# Tuning a nanobody against a FaeA/PapI family regulator

The target is a FaeA/PapI family transcriptional regulator from Aeromonas hydrophila.

Target sequence: MTTTKQQRTRCSCMRRDIVAFLATCPAPATTAEVGKALNISVYSARYQLRCLALAGVVQELNRGKGAKIRWTVCRD

Starting nanobody, numbered sequentially along the chain: QVQLVESGGGLVQAGGSLRLSCAASGFTSSSTAVAWYRQAPGKEREWVAAIGGPGNYTKYADSVKGRFTISRDNAKNTVYLQMNSLKPEDTAVYYCYVYYGKEYWGQGTQVTVSA

Structure prediction before any mutation:
């Protein structure tokens, strides 16, 4: 059973790797692409991306009905 | 501290092949995404390919699909760009790039493809 400290450490590494992945993309990436790149579920990727967006590190794009949500690193 | 060192560039005839290397130091994560960019004289820097995450997700610019292959050797902490069927328009300085808290660029390696 993973402790809370170990879970937070894994989340921090995962968020760092998500940002690195998005920064290497030439265009905004979908949640599914992030999940595939990090070998995690779409649900885990969405959770982490939402946390990064609340922290102002990434931004959500193309939020219209039917459109896939895409993500990119905030420049500022 | 993160450092990226490119190597493997050179002069090659059209139709030939080269393998570029990007040796990374200052981080040990096998999951960190790495990209290759290139810049021809008088042109803006152009994204070429990326490899990312523990799943080794790869993506290529349309101009190089089917000719270039990006790969990773985590034991050597090195990313490769295998360039086949080279064309004169592939002539450029090739840079590897990583974002690890901030942007890091290598110093670049020159690739020249003669007709």

Every structure and outcome here is a computed prediction, with no laboratory measurement behind it.

## Mutant 1: V34→M

The binder's V34, in CDR1, only grazes target T24. Could V34→M boost affinity?

Prediction: No, binding likely stays level, and the starting design remains the incumbent, the best so far.

Methionine also just grazes T24, so its length seems to add little. Binder A35 and W47 lose their contacts with that residue, at no evident cost.

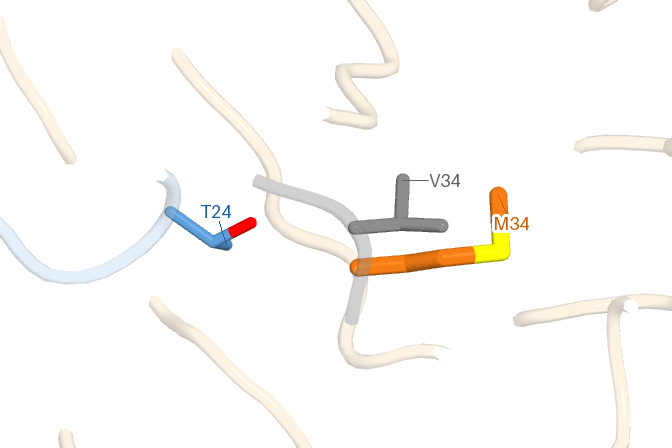
V34→M beside target T24, with the old side chain gray, the new one orange and target residues blue. Throughout, dashed lines are the polar contacts of just the one model drawn; the description keeps to bonds found in a majority of the models.

## Mutant 2: G53→Q and Y57→E

In CDR2, G53 brushes target A37, while Y57 rests against target F21, K36 and A37. Are G53→Q and Y57→E likely to make the binder stickier?

Prediction: No, likely far less sticky. The incumbent stays.

The mutant has no reliable placement on the target. Losing the aromatic ring, crowding the glycine's position, or both could be responsible.

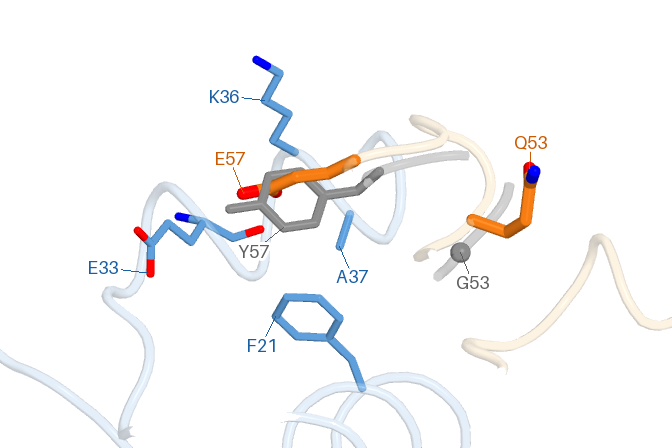
G53→Q and Y57→E with target F21, E33, K36 and A37.

## Mutant 3: E103→D

E103, in CDR3, makes no lasting contact with the target. Does E103→D leave binding intact?

Prediction: Yes, and it likely improves it. This mutant becomes the incumbent.

D103 forms a salt bridge with target R75. Both acids carry the same charge, so the gain probably comes from geometry: aspartate is one carbon shorter and may hold its carboxylate in a better position.

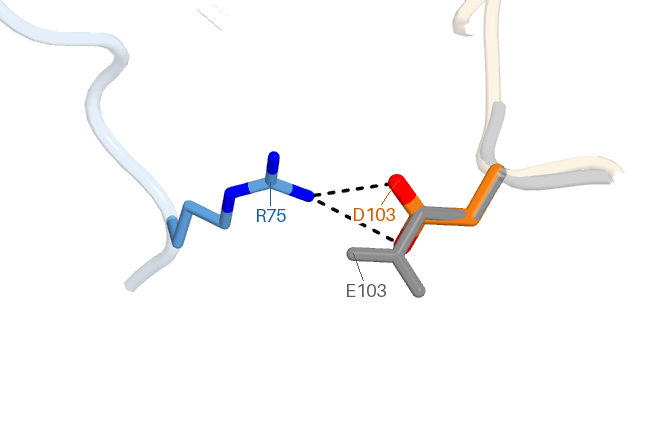
E103→D with target R75.

## Mutant 4: G52→Y and D103→K

G52, in CDR2, lightly touches target F21 and A37, and binder D103 pairs with target R75. What would you expect from G52→Y with D103→K?

Prediction: Expect much weaker binding. Neither mutation is kept.

No dependable bound structure emerges. Tyrosine may be too large for the space, and lysine would bring a positive charge toward R75, but their effects cannot be separated.

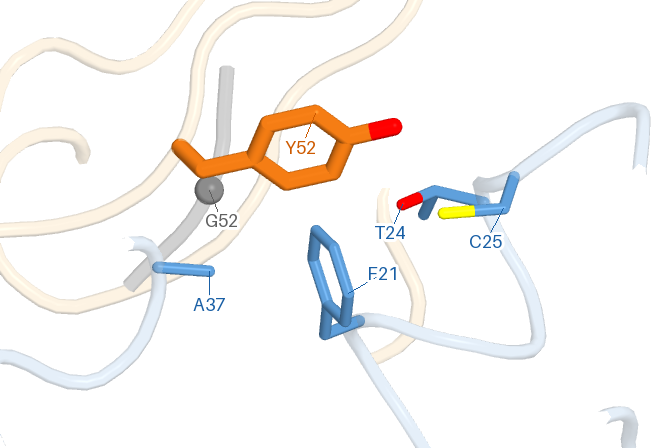
G52→Y with target F21, T24, C25 and A37.

## Mutant 5: G52→L and Y57→H

Binder G52 skims target F21 and A37. Binder Y57 lies against both, as well as target K36 and E33, and hydrogen-bonds to E33. How would G52→L and Y57→H change the interaction?

Prediction: They would likely weaken it greatly, so the incumbent holds.

The binder's position becomes uncertain. Leucine might crowd the interface, while histidine's smaller ring might not span the surface that tyrosine covers.

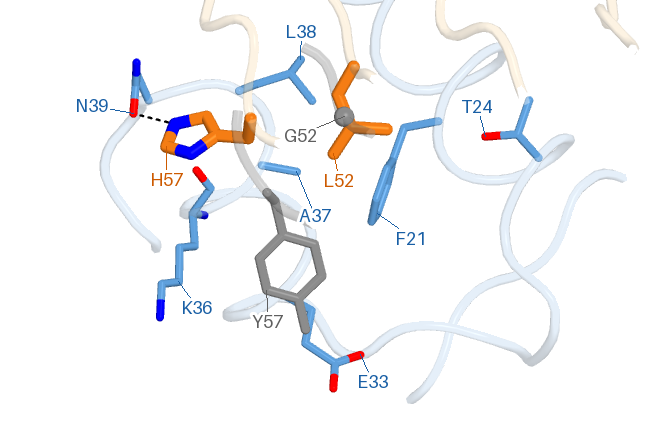
G52→L and Y57→H amid target residues including F21, E33, K36 and A37.

## Mutant 6: V34→M and Y100→R

Binder V34 grazes target T24, and Y100, in CDR3, leans on and hydrogen-bonds to target R16. Could V34→M with Y100→R boost affinity?

Prediction: No, binding likely stays level. The pair is set aside.

M34 again makes only marginal contact. R100 forms a salt bridge with target D17 but also lies against the positive R16, so attraction and repulsion may roughly cancel.

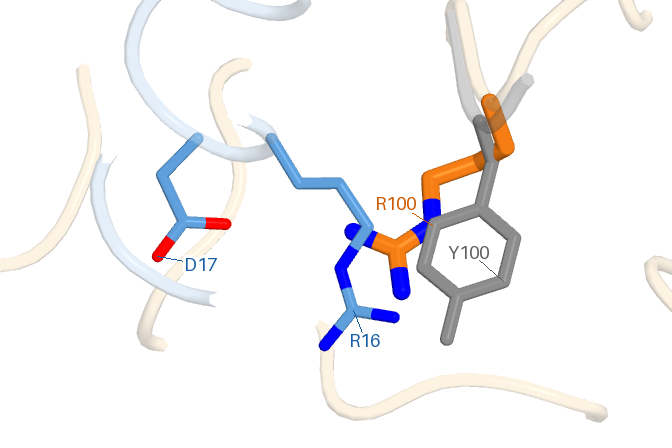
Y100→R with target R16 and D17.

## Mutant 7: S30→R and G52→A

S30, in CDR1, has no steady partner, and binder G52 scarcely reaches target F21 and A37. Are S30→R and G52→A likely to make the binder stickier?

Prediction: Yes, likely stickier. Both mutations join the incumbent.

A52 now nestles against F21 and A37, while R30 still has no steady partner. A methyl group filling a small hydrophobic gap is a plausible explanation, although neither mutation is tested alone.

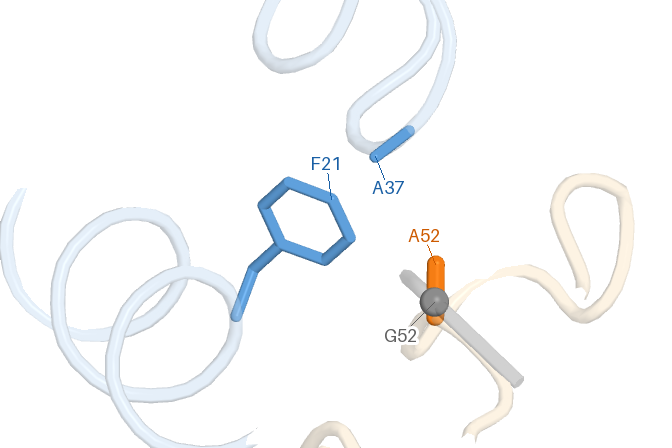
G52→A with target F21 and A37.

## Mutant 8: A50→F and D103→W

A50, in CDR2, just touches target T24, and binder D103 bridges to target R75. Do A50→F and D103→W leave binding intact?

Prediction: No, they likely impair it severely. Both are dropped.

The complex is too uncertain for its contacts to be read. Tryptophan cannot form the salt bridge, and phenylalanine may not fit beside T24; either could account for the loss.

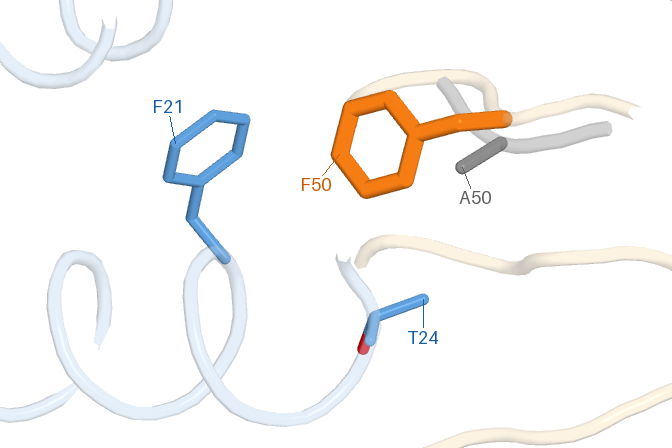
A50→F with target F21 and T24.

## Mutant 9: Y100→D and D103→K

In CDR3, Y100 rests on target R16 and D103 pairs with target R75. What would you expect from Y100→D with D103→K?

Prediction: Expect much weaker binding. The incumbent is unchanged.

D100 hardly reaches R16 despite its opposite charge, and K103 finds no stable contact. The lost packing and the lost salt bridge may both contribute, since a complementary charge helps most when it can reach its partner.

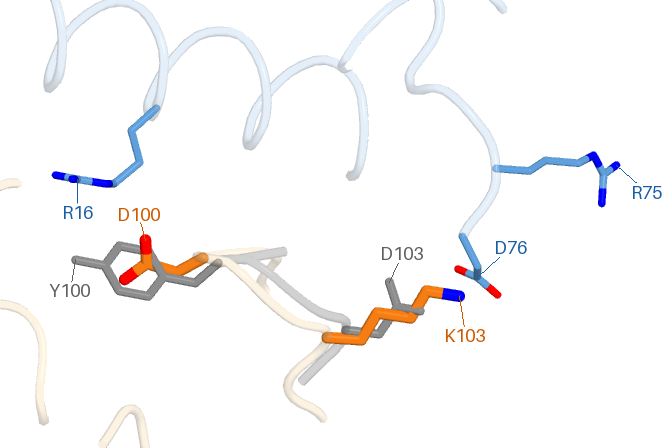
Y100→D and D103→K with target R16, R75 and D76.

## Mutant 10: G55→R and Y100→R

G55, in CDR2, has no consistent target contact, and binder Y100 sits against target R16. How would G55→R and Y100→R change the interaction?

Prediction: They would likely strengthen it. Both are carried forward.

R55 reaches target N39, and R100 stays against R16 despite their like charges. Binder S31 gains a hydrogen bond to target D17 and binder Y99 meets target V73, while binder A52 loses its packing against target A37. Because Y100→R belongs to a neutral pair in mutant 6, the N39 contact is a tempting explanation, but no mutant isolates it.

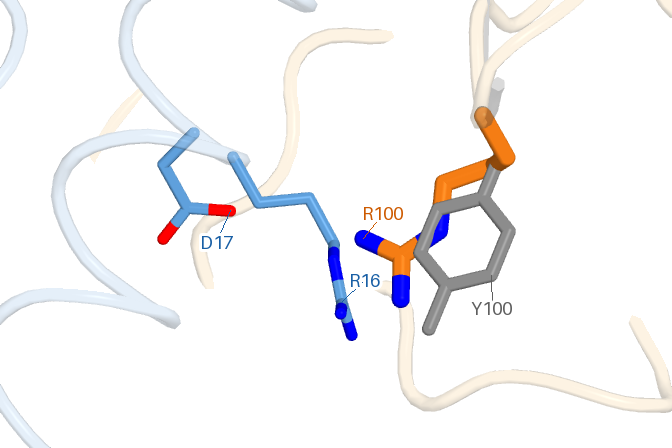
Y100→R with target R16 and D17.

## Mutant 11: S31→A and R55→F

S31, in CDR1, hydrogen-bonds to target D17, and binder R55 lies along target N39. Could S31→A with R55→F boost affinity?

Prediction: No, binding likely stays level. The incumbent remains.

A31 merely brushes D17, while F55 keeps the N39 contact. Binder P54 loses its packing against N39, and binder Y57 its hydrogen bond to target E33. These lost contacts appear dispensable, unless phenylalanine compensates for them.

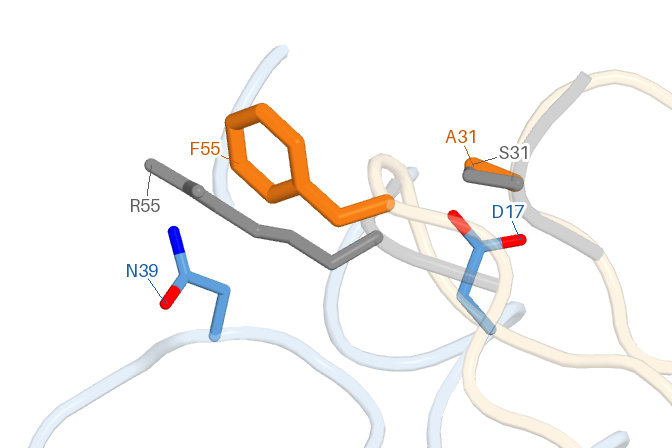
S31→A and R55→F with target D17 and N39.

## Mutant 12: A35→L

A35, in CDR1, sits against target T24. Is A35→L likely to make the binder stickier?

Prediction: No, likely far less sticky. Alanine stays.

No trustworthy bound arrangement is found. Alanine's methyl group already reaches the target helix, so leucine's three extra carbons probably have nowhere to go.

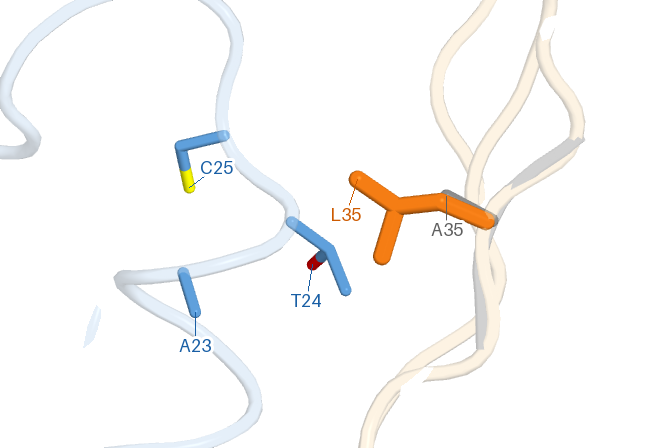
A35→L, laid onto the incumbent's pose, with target A23, T24 and C25.

## Mutant 13: R55→N

Binder R55 rests against target N39. Does R55→N leave binding intact?

Prediction: Yes, it is expected to be essentially untouched. The incumbent keeps arginine.

Asparagine makes the same contact with a shorter, neutral side chain. Together with the phenylalanine result, this suggests that position 55 needs neither a positive charge nor a long reach.

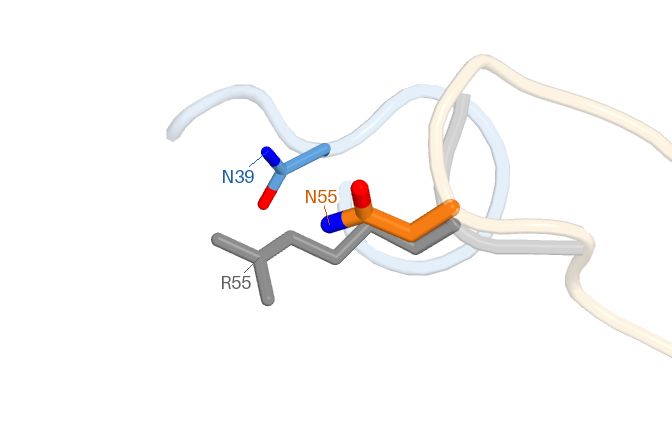
R55→N with target N39.

## Mutant 14: R55→M and Y57→R

Binder R55 contacts target N39, while binder Y57 covers target F21, K36 and A37 and hydrogen-bonds to target E33. What would you expect from R55→M with Y57→R?

Prediction: Expect weaker binding. Neither mutation is adopted.

M55 preserves the N39 contact. R57 lies against K36 and hydrogen-bonds to its backbone but gives up tyrosine's other partners, and binder K59 loses its salt bridge to E33. Position 57 is the likelier cause, though the pairing leaves that open.

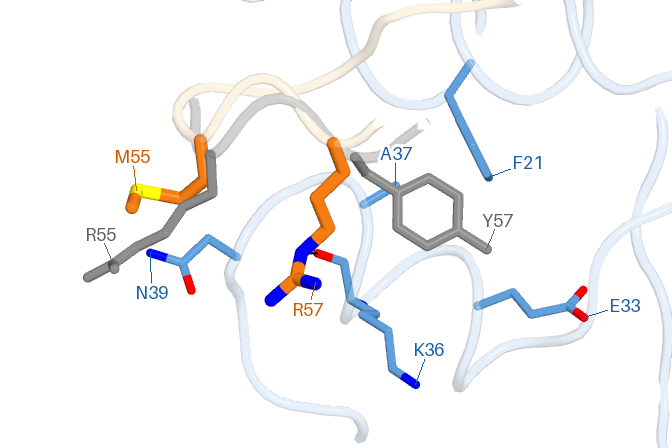
R55→M and Y57→R with target F21, E33, K36, A37 and N39.

## Mutant 15: G53→P

Binder G53 makes only glancing contact with target A37. How would G53→P change the interaction?

Prediction: It would likely weaken it sharply. Glycine is retained.

Proline skims target A37 and L38, and binder R55 gains a hydrogen bond to target N39. However, binder S31 and Y57 lose their hydrogen bonds to target D17 and E33, and binder R100 no longer rests on target R16. Such scattered losses suggest that rigid proline reshapes CDR2 and shifts the binder.

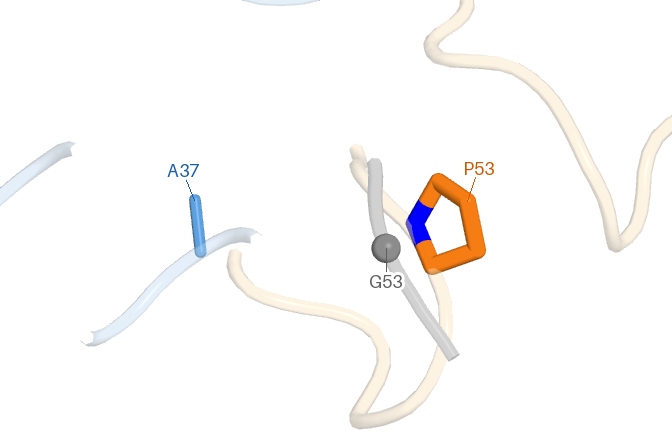
G53→P with target A37.

## Mutant 16: Y57→N

Binder Y57 lays its ring across target F21, K36 and A37 and hydrogen-bonds to target E33. Could Y57→N boost affinity?

Prediction: No, it likely reduces binding. Tyrosine stays.

Asparagine keeps only the A37 contact. Binder K59 loses its salt bridge to E33, although binder R55 gains a hydrogen bond to target N39. This lone mutation points to the value of tyrosine, probably because a small amide cannot cover the same surface.

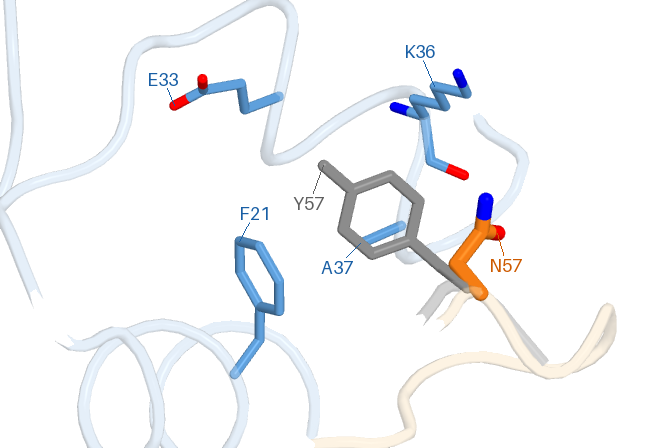
Y57→N with target F21, E33, K36 and A37.

## Mutant 17: S31→E and Y99→H

Binder S31 hydrogen-bonds to target D17, and Y99, in CDR3, covers target V19, A23 and V73. Are S31→E and Y99→H likely to make the binder stickier?

Prediction: No, likely less sticky. The incumbent stands.

E31 only grazes D17, and H99 retains A23 alone. Placing one acid near another may be unfavorable, as may uncovering two hydrophobic valines, but each mutation's share is unknown.

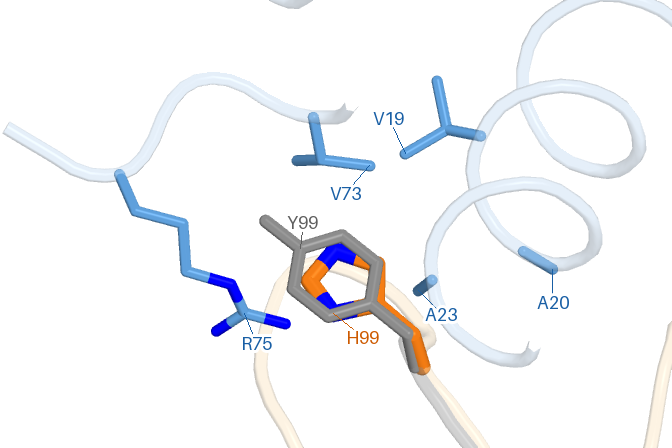
Y99→H with target V19, A20, A23, V73 and R75.

## Mutant 18: G53→A

Binder G53 sits just within reach of target A37. Does G53→A leave binding intact?

Prediction: No, it likely impairs binding greatly. The mutation is discarded.

Alanine lightly touches target A37 and L38, and binder S31 loses its hydrogen bond to target D17. These contacts do not explain so large a drop, since mutant 11 tolerates losing that bond. The loop may need a backbone conformation that only glycine adopts easily.

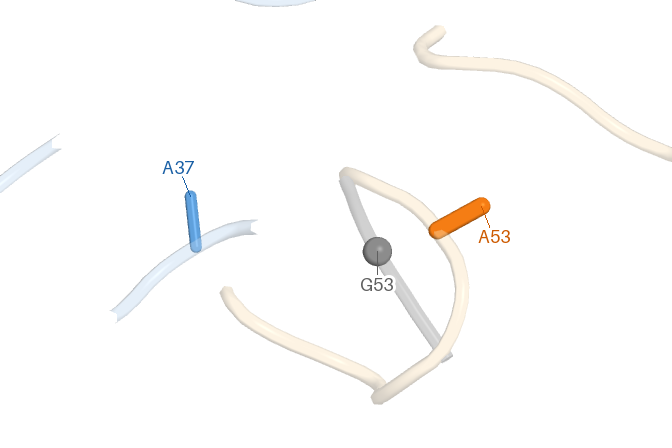
G53→A with target A37.

## Mutant 19: Y57→I

Binder Y57 spans target F21, K36 and A37, with a hydrogen bond to target E33. What would you expect from Y57→I?

Prediction: Expect much weaker binding. The incumbent keeps tyrosine.

Isoleucine makes only faint contact with K36 and A37. Hydrophobicity alone seems insufficient here, as a short, branched side chain lacks tyrosine's reach, flat face and hydroxyl group.

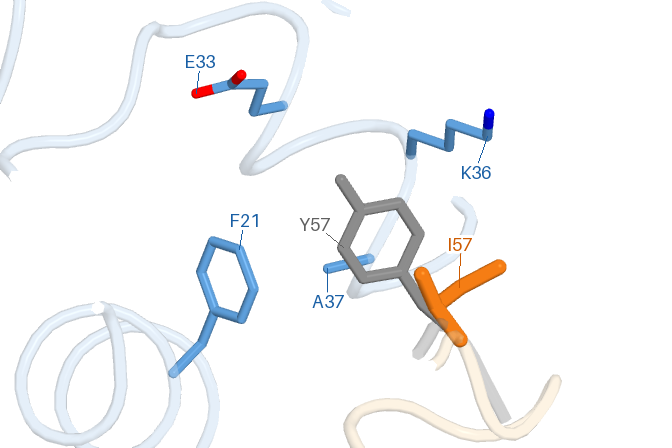
Y57→I with target F21, E33, K36 and A37.

## The resulting design

The best design overall is mutant 10, which carries S30→R, G52→A, G55→R, Y100→R and E103→D. It is predicted to bind far better than the starting nanobody, and its interface is modelled with confidence.

Final sequence: QVQLVESGGGLVQAGGSLRLSCAASGFTSRSTAVAWYRQAPGKEREWVAAIAGPRNYTKYADSVKGRFTISRDNAKNTVYLQMNSLKPEDTAVYYCYVYRGKDYWGQGTQVTVSA

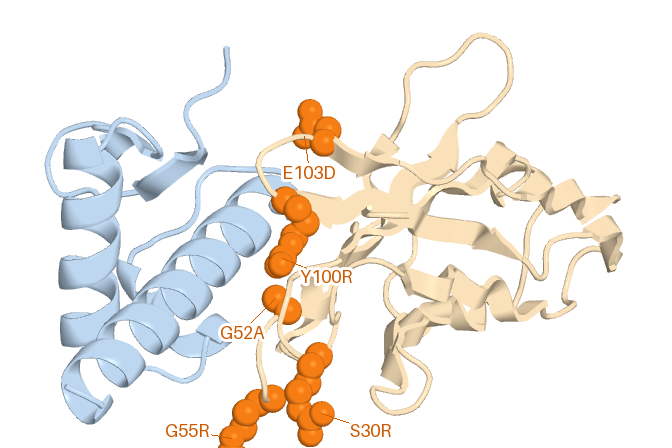
The whole final complex, with the target pale blue, the binder pale orange and side chains that differ from the start as orange spheres.

## What this target wants from a binder

The predictions favor a close fit around target F21 and T24, supplied by binder A33, A35 and A52, with binder W47 and Y97 also meeting T24. Tyrosine is preferred at binder position 57, covering target F21, K36 and A37, and probably at 99, over target V19, A23 and V73.

Among charged residues, they favor aspartate at binder position 103, opposite target R75, and the best design also pairs binder K59 with target E33. Binder position 55 accepts arginine, asparagine or phenylalanine against target N39, and position 100 accepts tyrosine or arginine, both long enough to lie against target R16.

The predictions argue against replacing binder G53 or Y57, or enlarging A35. Less certainly, because the evidence comes from paired mutations, they also disfavor bulky residues at binder positions 50 and 52, acids at 31 and 100, and loss of the acid at 103.